The target is an acyl-CoA thioesterase from Pseudomonadota, or possibly one domain of it.

Target sequence: MLRIYRLPITVTEDCIDVLGHTNNKEYLRWMEEAAISHSDALGWNMERYLKLGAAFAATVHKIHYLRPTHVGDELIMNTWVETLEKTISRRAFYLTRGGKVCMNGTTEWTFINLKTGRAEEIPPEVAEAFPIVPKGDPLLRENGIRWLEIP

Starting nanobody, numbered sequentially rather than by an antibody scheme: QVQLQESGGGLVQPGGSLRLSCAASGFNIRFFTIGWFRQAPGKEREFVAASNNFYGTTNYADSVKGRFTISTDNAKNTVYLQMNSLNSGDTAVYYCAAGLWWISAPNKPSNYYYWGQGTQVTVSS

Co-folded model of the target and the binder:
């Protein structure tokens, strides 16, 4: 069951900014990788979206940077779909190092018709493929996730 | 029907310039990464450049950096590859390819789903 997807990440030298910490843009890249990997694992890969003629595009990110990360850190990006309604899905992220949270965040994914570029209602075949873990679901606590609300 | 059509290839002298076009139909390039690849006779297909049209970012192979420029015209649904300071090592068939904006490694052909037919570039004195 892939309700909470986990992507292992190793921080590499090319992730580091001039201050010696992971560049903030890398957290966004990892969020996107985790989301796409989760979708793929649920049976929705690039080919399937292209055959459908529609796909998700990330339209809003909210990121809470809690602890810096450094080269050689071994991280786990936890991700789950929090909501999936009409044209928008909200996905949550919880990045840990040794069980301690380094960042948490959300992305709103808008379902886009790839020809017209317009928002399109998420069809049942897509919506039914993604397990939903709403706010406050006991599964989060059971998996060591202590969500920090983002304003 | 989804199609990619390359154009602008031809014969050029060393040091010369060409501009390749990749015209897309059937999809909006704003949500795609468009990559250029090339293949010389007897060699494997190699990465040249890519434009992530969602983020507006570009990537170049080291062998072309500083000489080639990729650009996008959203109104024409077309990506261009400006090739300057051409040398004999640039002789190849050039292909454009498309994958969704979120592909992780724009230099890997396996990450692209749609492919054009190719256009020949020949650098010869």
């Amino acid at each position: 069951m892939l309700r909470i997807y986990r992507l292992p990440i190793t921080v590499t030298e090319d992730c580091i900014d001039v201050l010696g910490h992971t560049n903030n843009k890398e957290y966004l890249r990892w969020m996107e990788e985790a989301a796409i990997s989760h979708s793929d694992a649920l049976g929705w890969n690039m080919e399937r979206y292209l055959k459908l003629g529609a796909a998700f595009a990330a339209t809003v990110h909210k990121i809470h940077y809690l602890r810096p990360t450094h080269v050689g850190d071994e991280l786990i990006m936890n991700t789950w779909v929090e909501t999936l309604e009409k044209t928008i899905s909200r996905r949550a992220f919880y990045l840990t190092r040794g069980g301690k949270v380094c960042m948490n965040g959300t992305t709103e994914w808008t379902f886009i018709n790839l020809k017209t570029g317009r928002a399109e209602e998420i069809p049942p075949e897509v919506a039914e493929a993604f397990p939903i873990v709403p706010k406050g679901d006991p599964l989060l606590r059971e998996n060591g996730i202590r969500w920090l609300e983002i304003p | 029907q989804v199609q990619l059509q390359e154009s602008g290839g031809g014969l050029v002298q060393p040091g010369g310039s060409l501009r390749l076009s990749c015209a897309a139909s059937g999809f909006n390039i704003r949500f795609f990464t468009i990559g250029w690849f090339r293949q010389a006779p007897g060699k494997e297909r190699e990465f040249v450049a890519a434009s992530n049209n969602f983020y507006g970012t570009t990537n170049y192979a080291d062998s072309v950096k500083g000489r080639f420029t990729i650009s996008t015209d959203n109104a024409k649904n077309t990506v261009y590859l400006q090739m300057n300071s051409l040398n004999s090592g640039d002789t190849a068939v050039y292909y454009c390819a498309a994958g969704l904006w979120w592909i992780s490694a724009p230099n890997k052909p396996s990450n692209y789903y749609y492919w054009g037919q190719g256009t020949q570039v020949t650098v010869s004195s």

Every structure and binding outcome here is a prediction from a modelled interface, not a measurement.

The first mutant changed Ile103 to Met and Tyr114 to Trp in the binder's CDR3. Ile103 had only grazed target Met46, while Tyr114 lay against target Leu50. Predicted affinity fell sharply, so the starting design remained the current lead. Met103 reached target Ile36 and Trp114 met target Met46, but the binder shifted, costing CDR1 a backbone hydrogen bond and some packing. Those losses probably outweighed the new contacts.

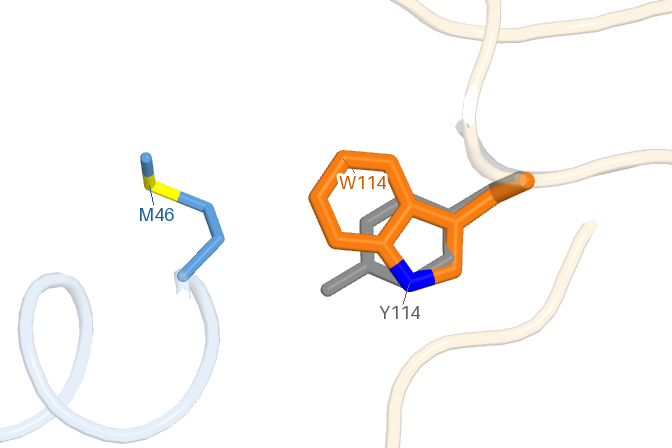
Tyr114 to Trp beside target Met46, with the old binder laid onto the new pose, the old side chain gray, the new one orange and the target blue. Each close-up shows one of several predicted models, with close polar atoms joined by dashes; the text counts only contacts that most of the models share.

Next came Phe54 to Leu and Tyr55 to Asp in CDR2, with Gly99 to Ala and Ser104 to Lys in CDR3. Phe54 had rested on target Ala57, Tyr55 hydrogen-bonded to target Glu32, Gly99 brushed target Met46, and Ser104 had no lasting contact. The modelled interaction got stronger, and this became the current lead. Binder Ala99 and Tyr113 now pressed against target Met46, while Leu54 and Lys104 touched the target only lightly. Better burial of the methionine may have offset placing Asp55 near the like charge of target Glu32, though no substitution was isolated.

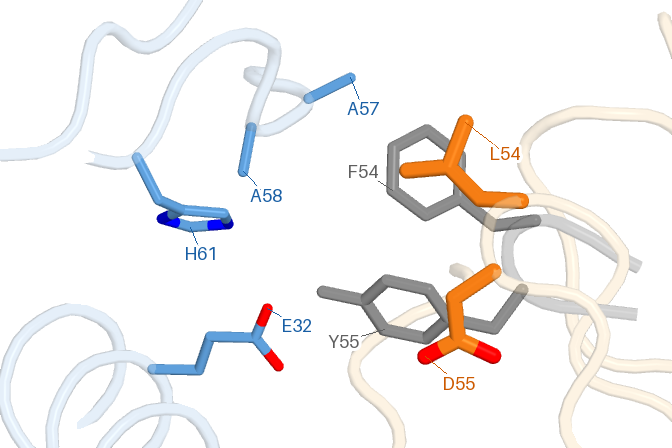
Phe54 to Leu and Tyr55 to Asp, with target Glu32, Ala57, Ala58 and His61.

Ala99 to Gly and Ile103 to Ala trimmed two binder residues that met target Met46, the former firmly and the latter faintly. The pair was predicted to be very damaging. Both contacts faded, binder Tyr113 left Met46, and binder Trp101 lost a hydrogen bond to the backbone of target Phe56. Even small nonpolar groups here may help seat the rest of CDR3.

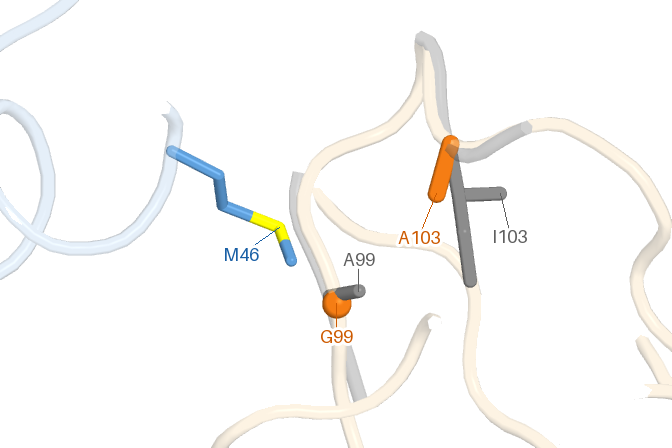
Ala99 to Gly and Ile103 to Ala around target Met46.

Trp101 to Ser was paired with Ala105 to Asp in CDR3. Besides its hydrogen bond, Trp101 had covered target Glu32, Ala57, Ala58 and Trp109, whereas Ala105 had no regular partner. Predicted affinity rose, and both substitutions joined the current lead. Neither new residue made a steady contact, but binder Trp102 took over the bond to the target Phe56 backbone and gave up contact with target Ala55. Perhaps the adjacent tryptophans had competed for one site, although Asp105 may also have contributed.

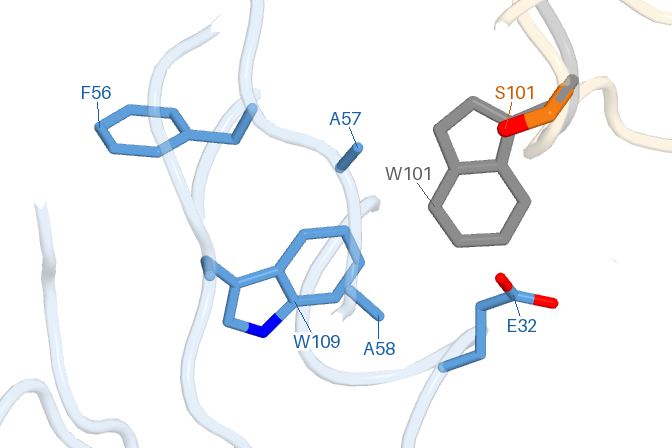
Trp101 to Ser, with target Glu32, Phe56, Ala57, Ala58 and Trp109.

Another mutant combined Gly26 to Arg in CDR1 with Tyr113 to Leu in CDR3. Gly26 had skimmed target Lys115, and Tyr113 lay across the helical target residues Met46, Glu47 and Leu50. The predicted loss was large. No reliable binding arrangement emerged, so new contacts could not be read. Arginine might repel the nearby lysine, and leucine might cover less of the helix than a flat ring.

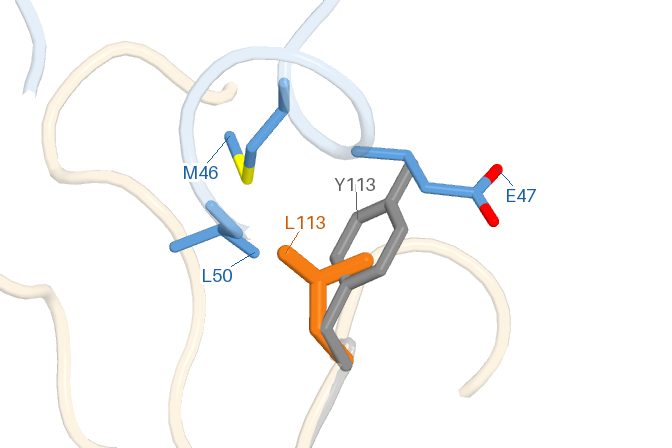
Tyr113 to Leu laid onto the earlier pose, with target Met46, Glu47 and Leu50.

Phe27 to Arg, Leu54 to Ser, Ile103 to Asp and Tyr114 to Asp spanned all three binder loops. Phe27 had lightly touched target Leu114 and Lys115, and Ile103 target Met46. Leu54 by now sat against target Ala57, and Tyr114 against target Leu50. The set was predicted to weaken binding greatly. The binder's placement became uncertain, plausibly because polar and charged groups are costly to bury against nonpolar surfaces.

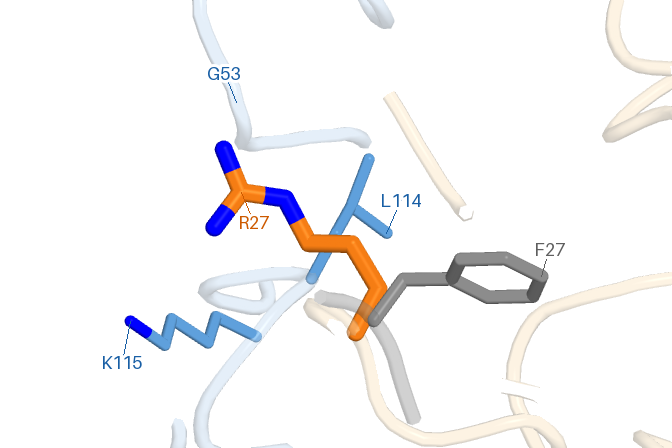
Phe27 to Arg laid onto the earlier pose, near target Gly53, Leu114 and Lys115.

The next mutant carried Gly26 to Asp, Asn28 to Glu, Leu100 to Tyr and Tyr113 to Asp. Gly26 had bordered target Lys115, while Asn28 touched target Gly117 and shared a backbone hydrogen bond with target Leu114. Leu100 nestled among target Met46, Leu50, Ala55 and Leu114, and Tyr113 covered the target helix at Glu47. The modelled interaction got far weaker, with no dependable pose. Tyrosine may have crowded the leucine's site, and Asp113 may have repelled target Glu47.

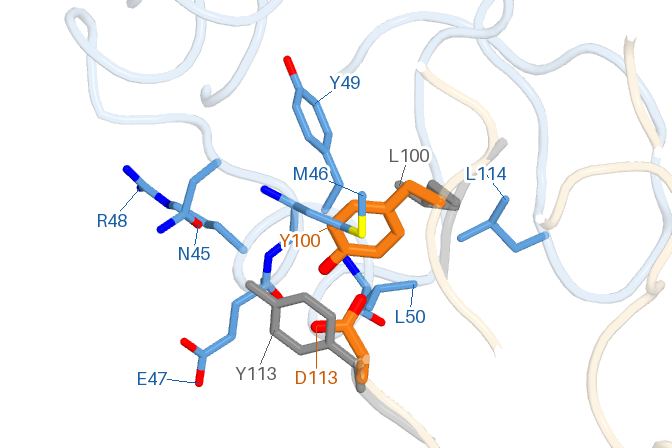
Leu100 to Tyr and Tyr113 to Asp laid onto the earlier pose, with target residues including Met46, Glu47, Leu50 and Leu114.

Phe31 to Leu in CDR1 accompanied Tyr114 to Phe. Phe31 had bridged target Ala57, Ile112 and Gly117, and Tyr114 leaned on target Leu50. Predicted affinity dropped steeply, and the binder could not be placed with confidence. Both substitutions look conservative, but leucine may lack the breadth to span what the Phe31 ring covered.

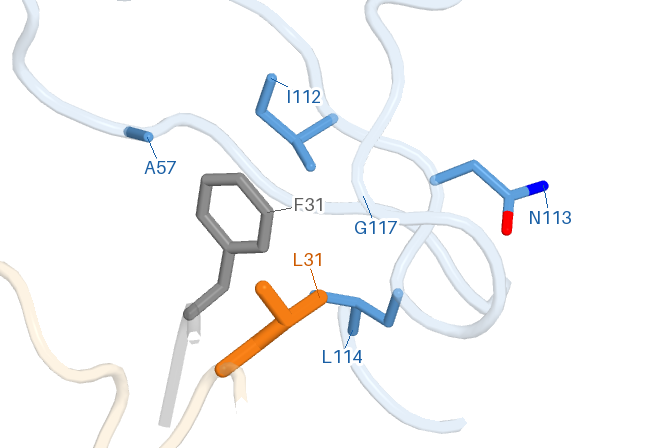
Phe31 to Leu among target Ala57, Ile112, Asn113, Leu114 and Gly117.

Asn28 to Ser, Leu54 to Asn, Tyr113 to Lys and Tyr114 to Leu were tried together. Asn28 had held the target loop at Leu114, Leu54 met target Ala57, and both tyrosines contacted the target helix around Leu50. The combination was predicted to be severely damaging and gave no trustworthy pose. Removing both rings from the helix is one plausible cause.

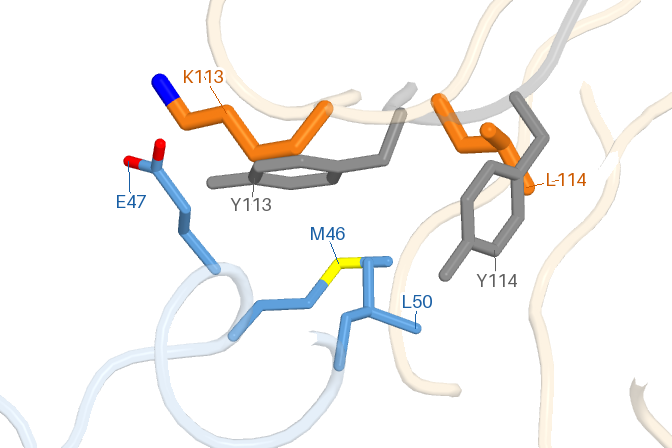
Tyr113 to Lys and Tyr114 to Leu beside target Met46, Glu47 and Leu50.

Phe27 to Ser, Phe31 to Gly and Phe32 to Lys in CDR1 came with Trp102 to Ile in CDR3. Phe27 had grazed the target's Leu114 loop, Phe31 covered target Ala57 and Ile112, and Phe32 touched target Leu50 and Leu114. Trp102 contacted target Glu32, Ile36, Met46, Tyr49 and Trp109, in addition to its hydrogen bond. A large predicted loss followed. No convincing complex formed, probably because losing four aromatic side chains stripped away much of the contact surface.

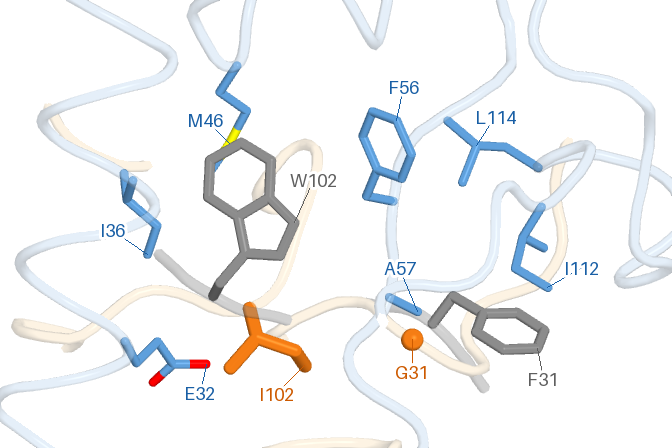
Trp102 to Ile and Phe31 to Gly laid onto the earlier pose, with target residues including Ile36, Met46, Phe56, Ala57 and Ile112.

Phe27 to Tyr was then combined with Tyr114 to Phe. Phe27 had been at the fringe of target Leu114 and Lys115, with Tyr114 on target Leu50. The pair was predicted to be tolerated, with about the same affinity, and the current lead was kept. Tyr27 settled against both loop residues and hydrogen-bonded to the backbone of target Leu50, contacts that yielded no clear net gain. Phe114 still met Leu50, suggesting that the hydroxyl at 114 was dispensable and that Phe31 to Leu drove the loss in the earlier pairing.

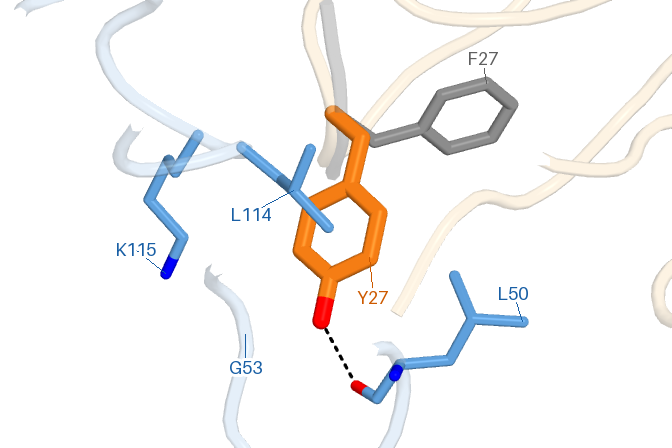
Phe27 to Tyr, with target Leu50, Gly53, Leu114 and Lys115.

Asn28 to Ile and Trp102 to Thr replaced the binder residues that hydrogen-bonded to the target backbone at Leu114 and Phe56, respectively. They were predicted to weaken binding considerably, and the pose was left unresolved. Threonine is probably too short to do the work of an indole ring. Asn28 bonded through its backbone, so any effect of isoleucine on that bond would have been indirect.

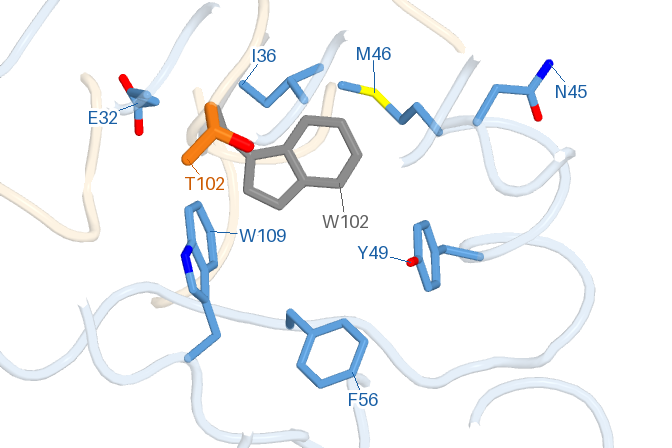
Trp102 to Thr laid onto the earlier pose, with target residues including Glu32, Ile36, Met46, Tyr49, Phe56 and Trp109.

Phe31 to Met and Trp102 to Ala exchanged the binder rings lying on target Ala57 and Ile112 and around target Ile36 and Trp109, respectively. Predicted affinity fell far below that of the current lead. The model found no secure placement. Alanine likely left the tryptophan's site mostly empty, and flexible methionine may have been a poor stand-in for phenylalanine.

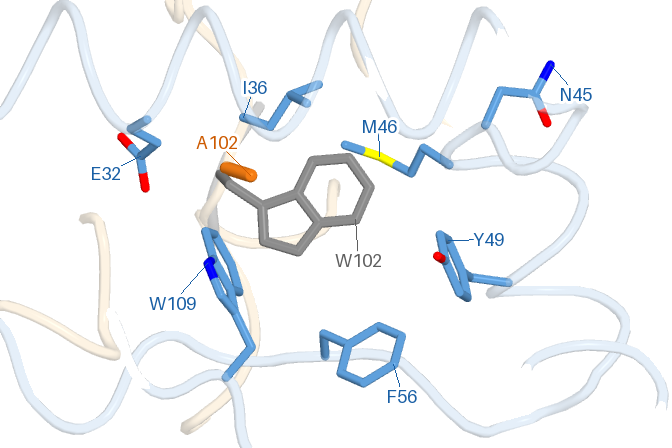
Trp102 to Ala laid onto the earlier pose, with target residues including Ile36, Met46, Tyr49, Phe56 and Trp109.

In another mutant, Phe32 to Leu joined Trp102 to Met. Phe32 had linked target Leu50 and Leu114, and Trp102 occupied the site beside target Phe56. The modelled interaction became much weaker. Leu32 had no steady contact, although binder Phe27 moved onto its former partners. Met102 kept target Glu32, Ile36 and Trp109 but lost Met46, Tyr49 and the hydrogen bond. Hydrophobicity alone seemed insufficient, since methionine has neither the indole's breadth nor its NH donor.

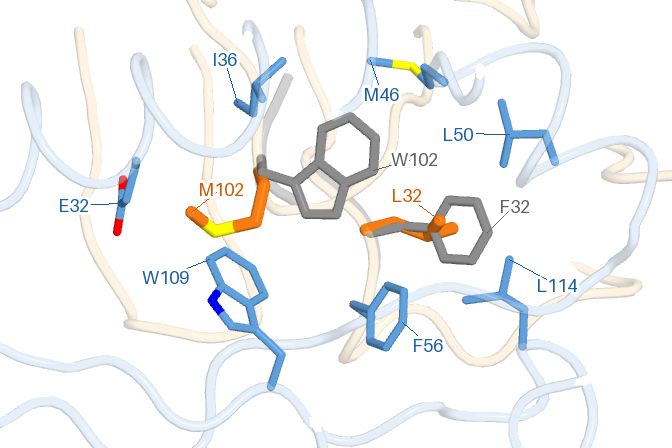
Trp102 to Met and Phe32 to Leu, with target residues including Ile36, Met46, Leu50, Phe56 and Leu114.

Asn28 to Glu and Phe31 to Met altered two CDR1 residues that had both touched target Gly117, with Asn28 also bonded to target Leu114 and Phe31 on target Ala57 and Ile112. The result was a heavy predicted loss and an uncertain pose. Because CDR3 was unchanged, disturbing CDR1 appeared sufficient to unsettle the interface, though either substitution could have been responsible.

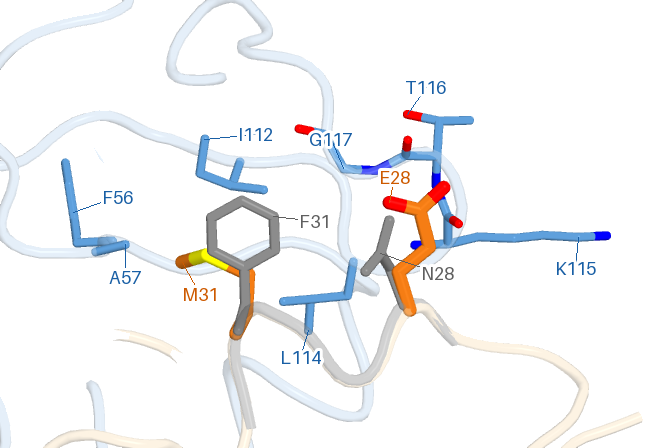
Phe31 to Met and Asn28 to Glu laid onto the earlier pose, with target residues including Ala57, Ile112, Leu114 and Gly117.

Phe27 to Asn and Leu54 to Ile changed the binder's light contact with target Leu114 and Lys115 and its firmer one with target Ala57. Predicted affinity fell, though less drastically than in the other losses. Asn27 lay against target Leu114, while Ile54 only skimmed target Ala57 and Ala58. The contacts do not clearly explain this, but isoleucine's different branching or the missing ring might have altered loop shape.

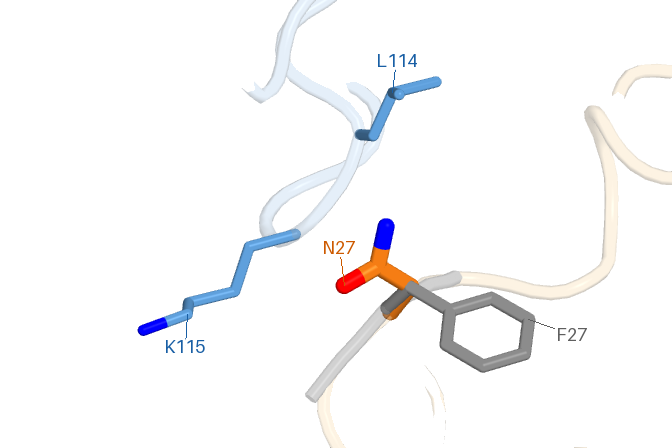
Phe27 to Asn beside target Leu114 and Lys115.

Gly26 to Ala and Tyr114 to Met replaced a binder glycine at the edge of target Lys115 and the ring on target Leu50. This was predicted to be highly damaging, and no pose could be trusted. Position 114 may prefer a ring of tyrosine's size, or glycine may permit a backbone turn that alanine resists.

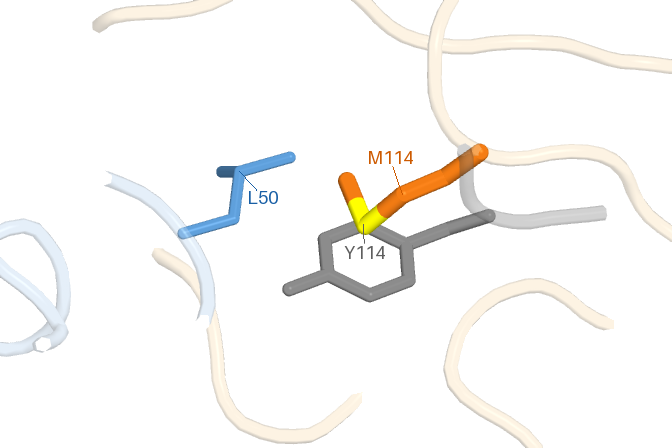
Tyr114 to Met next to target Leu50.

Phe32 to Met and Leu100 to Met changed two binder residues that had shared target Leu50 and Leu114, with Leu100 also reaching target Met46 and Ala55. The modelled interaction weakened sharply. Met100 retained all of leucine's partners, but Met32 scarcely reached Leu50, and binder Phe27 closed in on target Leu114. As with Leu32, losing the ring is a likely cause, although keeping the same neighbours does not prove that Met100 fitted equally well.

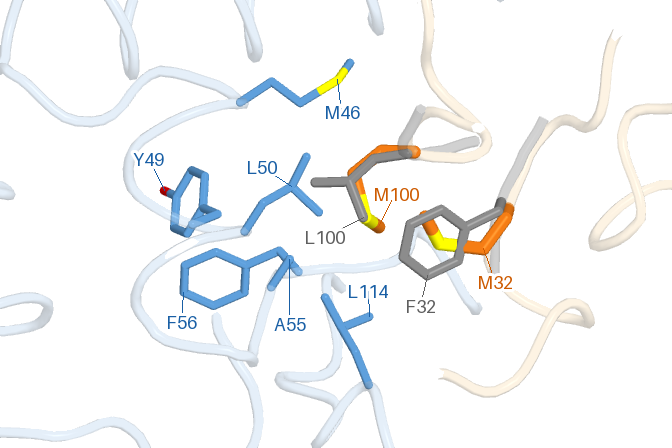
Leu100 to Met and Phe32 to Met, with target residues including Met46, Leu50, Ala55 and Leu114.

The best design overall was the fourth mutant, which carried Phe54 to Leu, Tyr55 to Asp, Gly99 to Ala, Trp101 to Ser, Ser104 to Lys and Ala105 to Asp. Its interface was modelled with confidence, and it was predicted to bind far more strongly than the starting nanobody.

Final sequence: QVQLQESGGGLVQPGGSLRLSCAASGFNIRFFTIGWFRQAPGKEREFVAASNNLDGTTNYADSVKGRFTISTDNAKNTVYLQMNSLNSGDTAVYYCAAALSWIKDPNKPSNYYYWGQGTQVTVSS

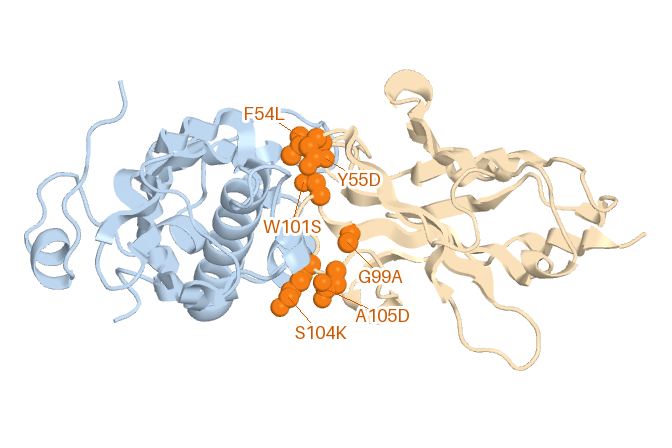
The final complex, with the target pale blue, the binder pale orange and the side chains that differ from the start as orange spheres.

The predictions favored a largely nonpolar, aromatic binding face built from CDR3 and CDR1. In CDR3, that meant tryptophan at 102 for broad packing and a hydrogen bond to the target Phe56 backbone, preceded by a small residue at 101. Binder Ala99, Leu100 and Tyr113, with tyrosine or phenylalanine at 114, covered the target helix around Met46 and Leu50. In CDR1, they favored phenylalanine at 31 against target Ala57 and Ile112, phenylalanine at 32 between target Leu50 and Leu114, an aromatic residue at 27, and Asn28 with its backbone bond to target Leu114. Binder Leu54 added a nonpolar contact with target Ala57.

The predictions disfavored replacing the rings at 31, 32, 102, 113 and 114 with nonaromatic side chains, even hydrophobic ones, as well as thinning the packing around target Met46 or putting charges on the nonpolar contacts. Because every mutant combined substitutions, these preferences for individual positions remain inferences.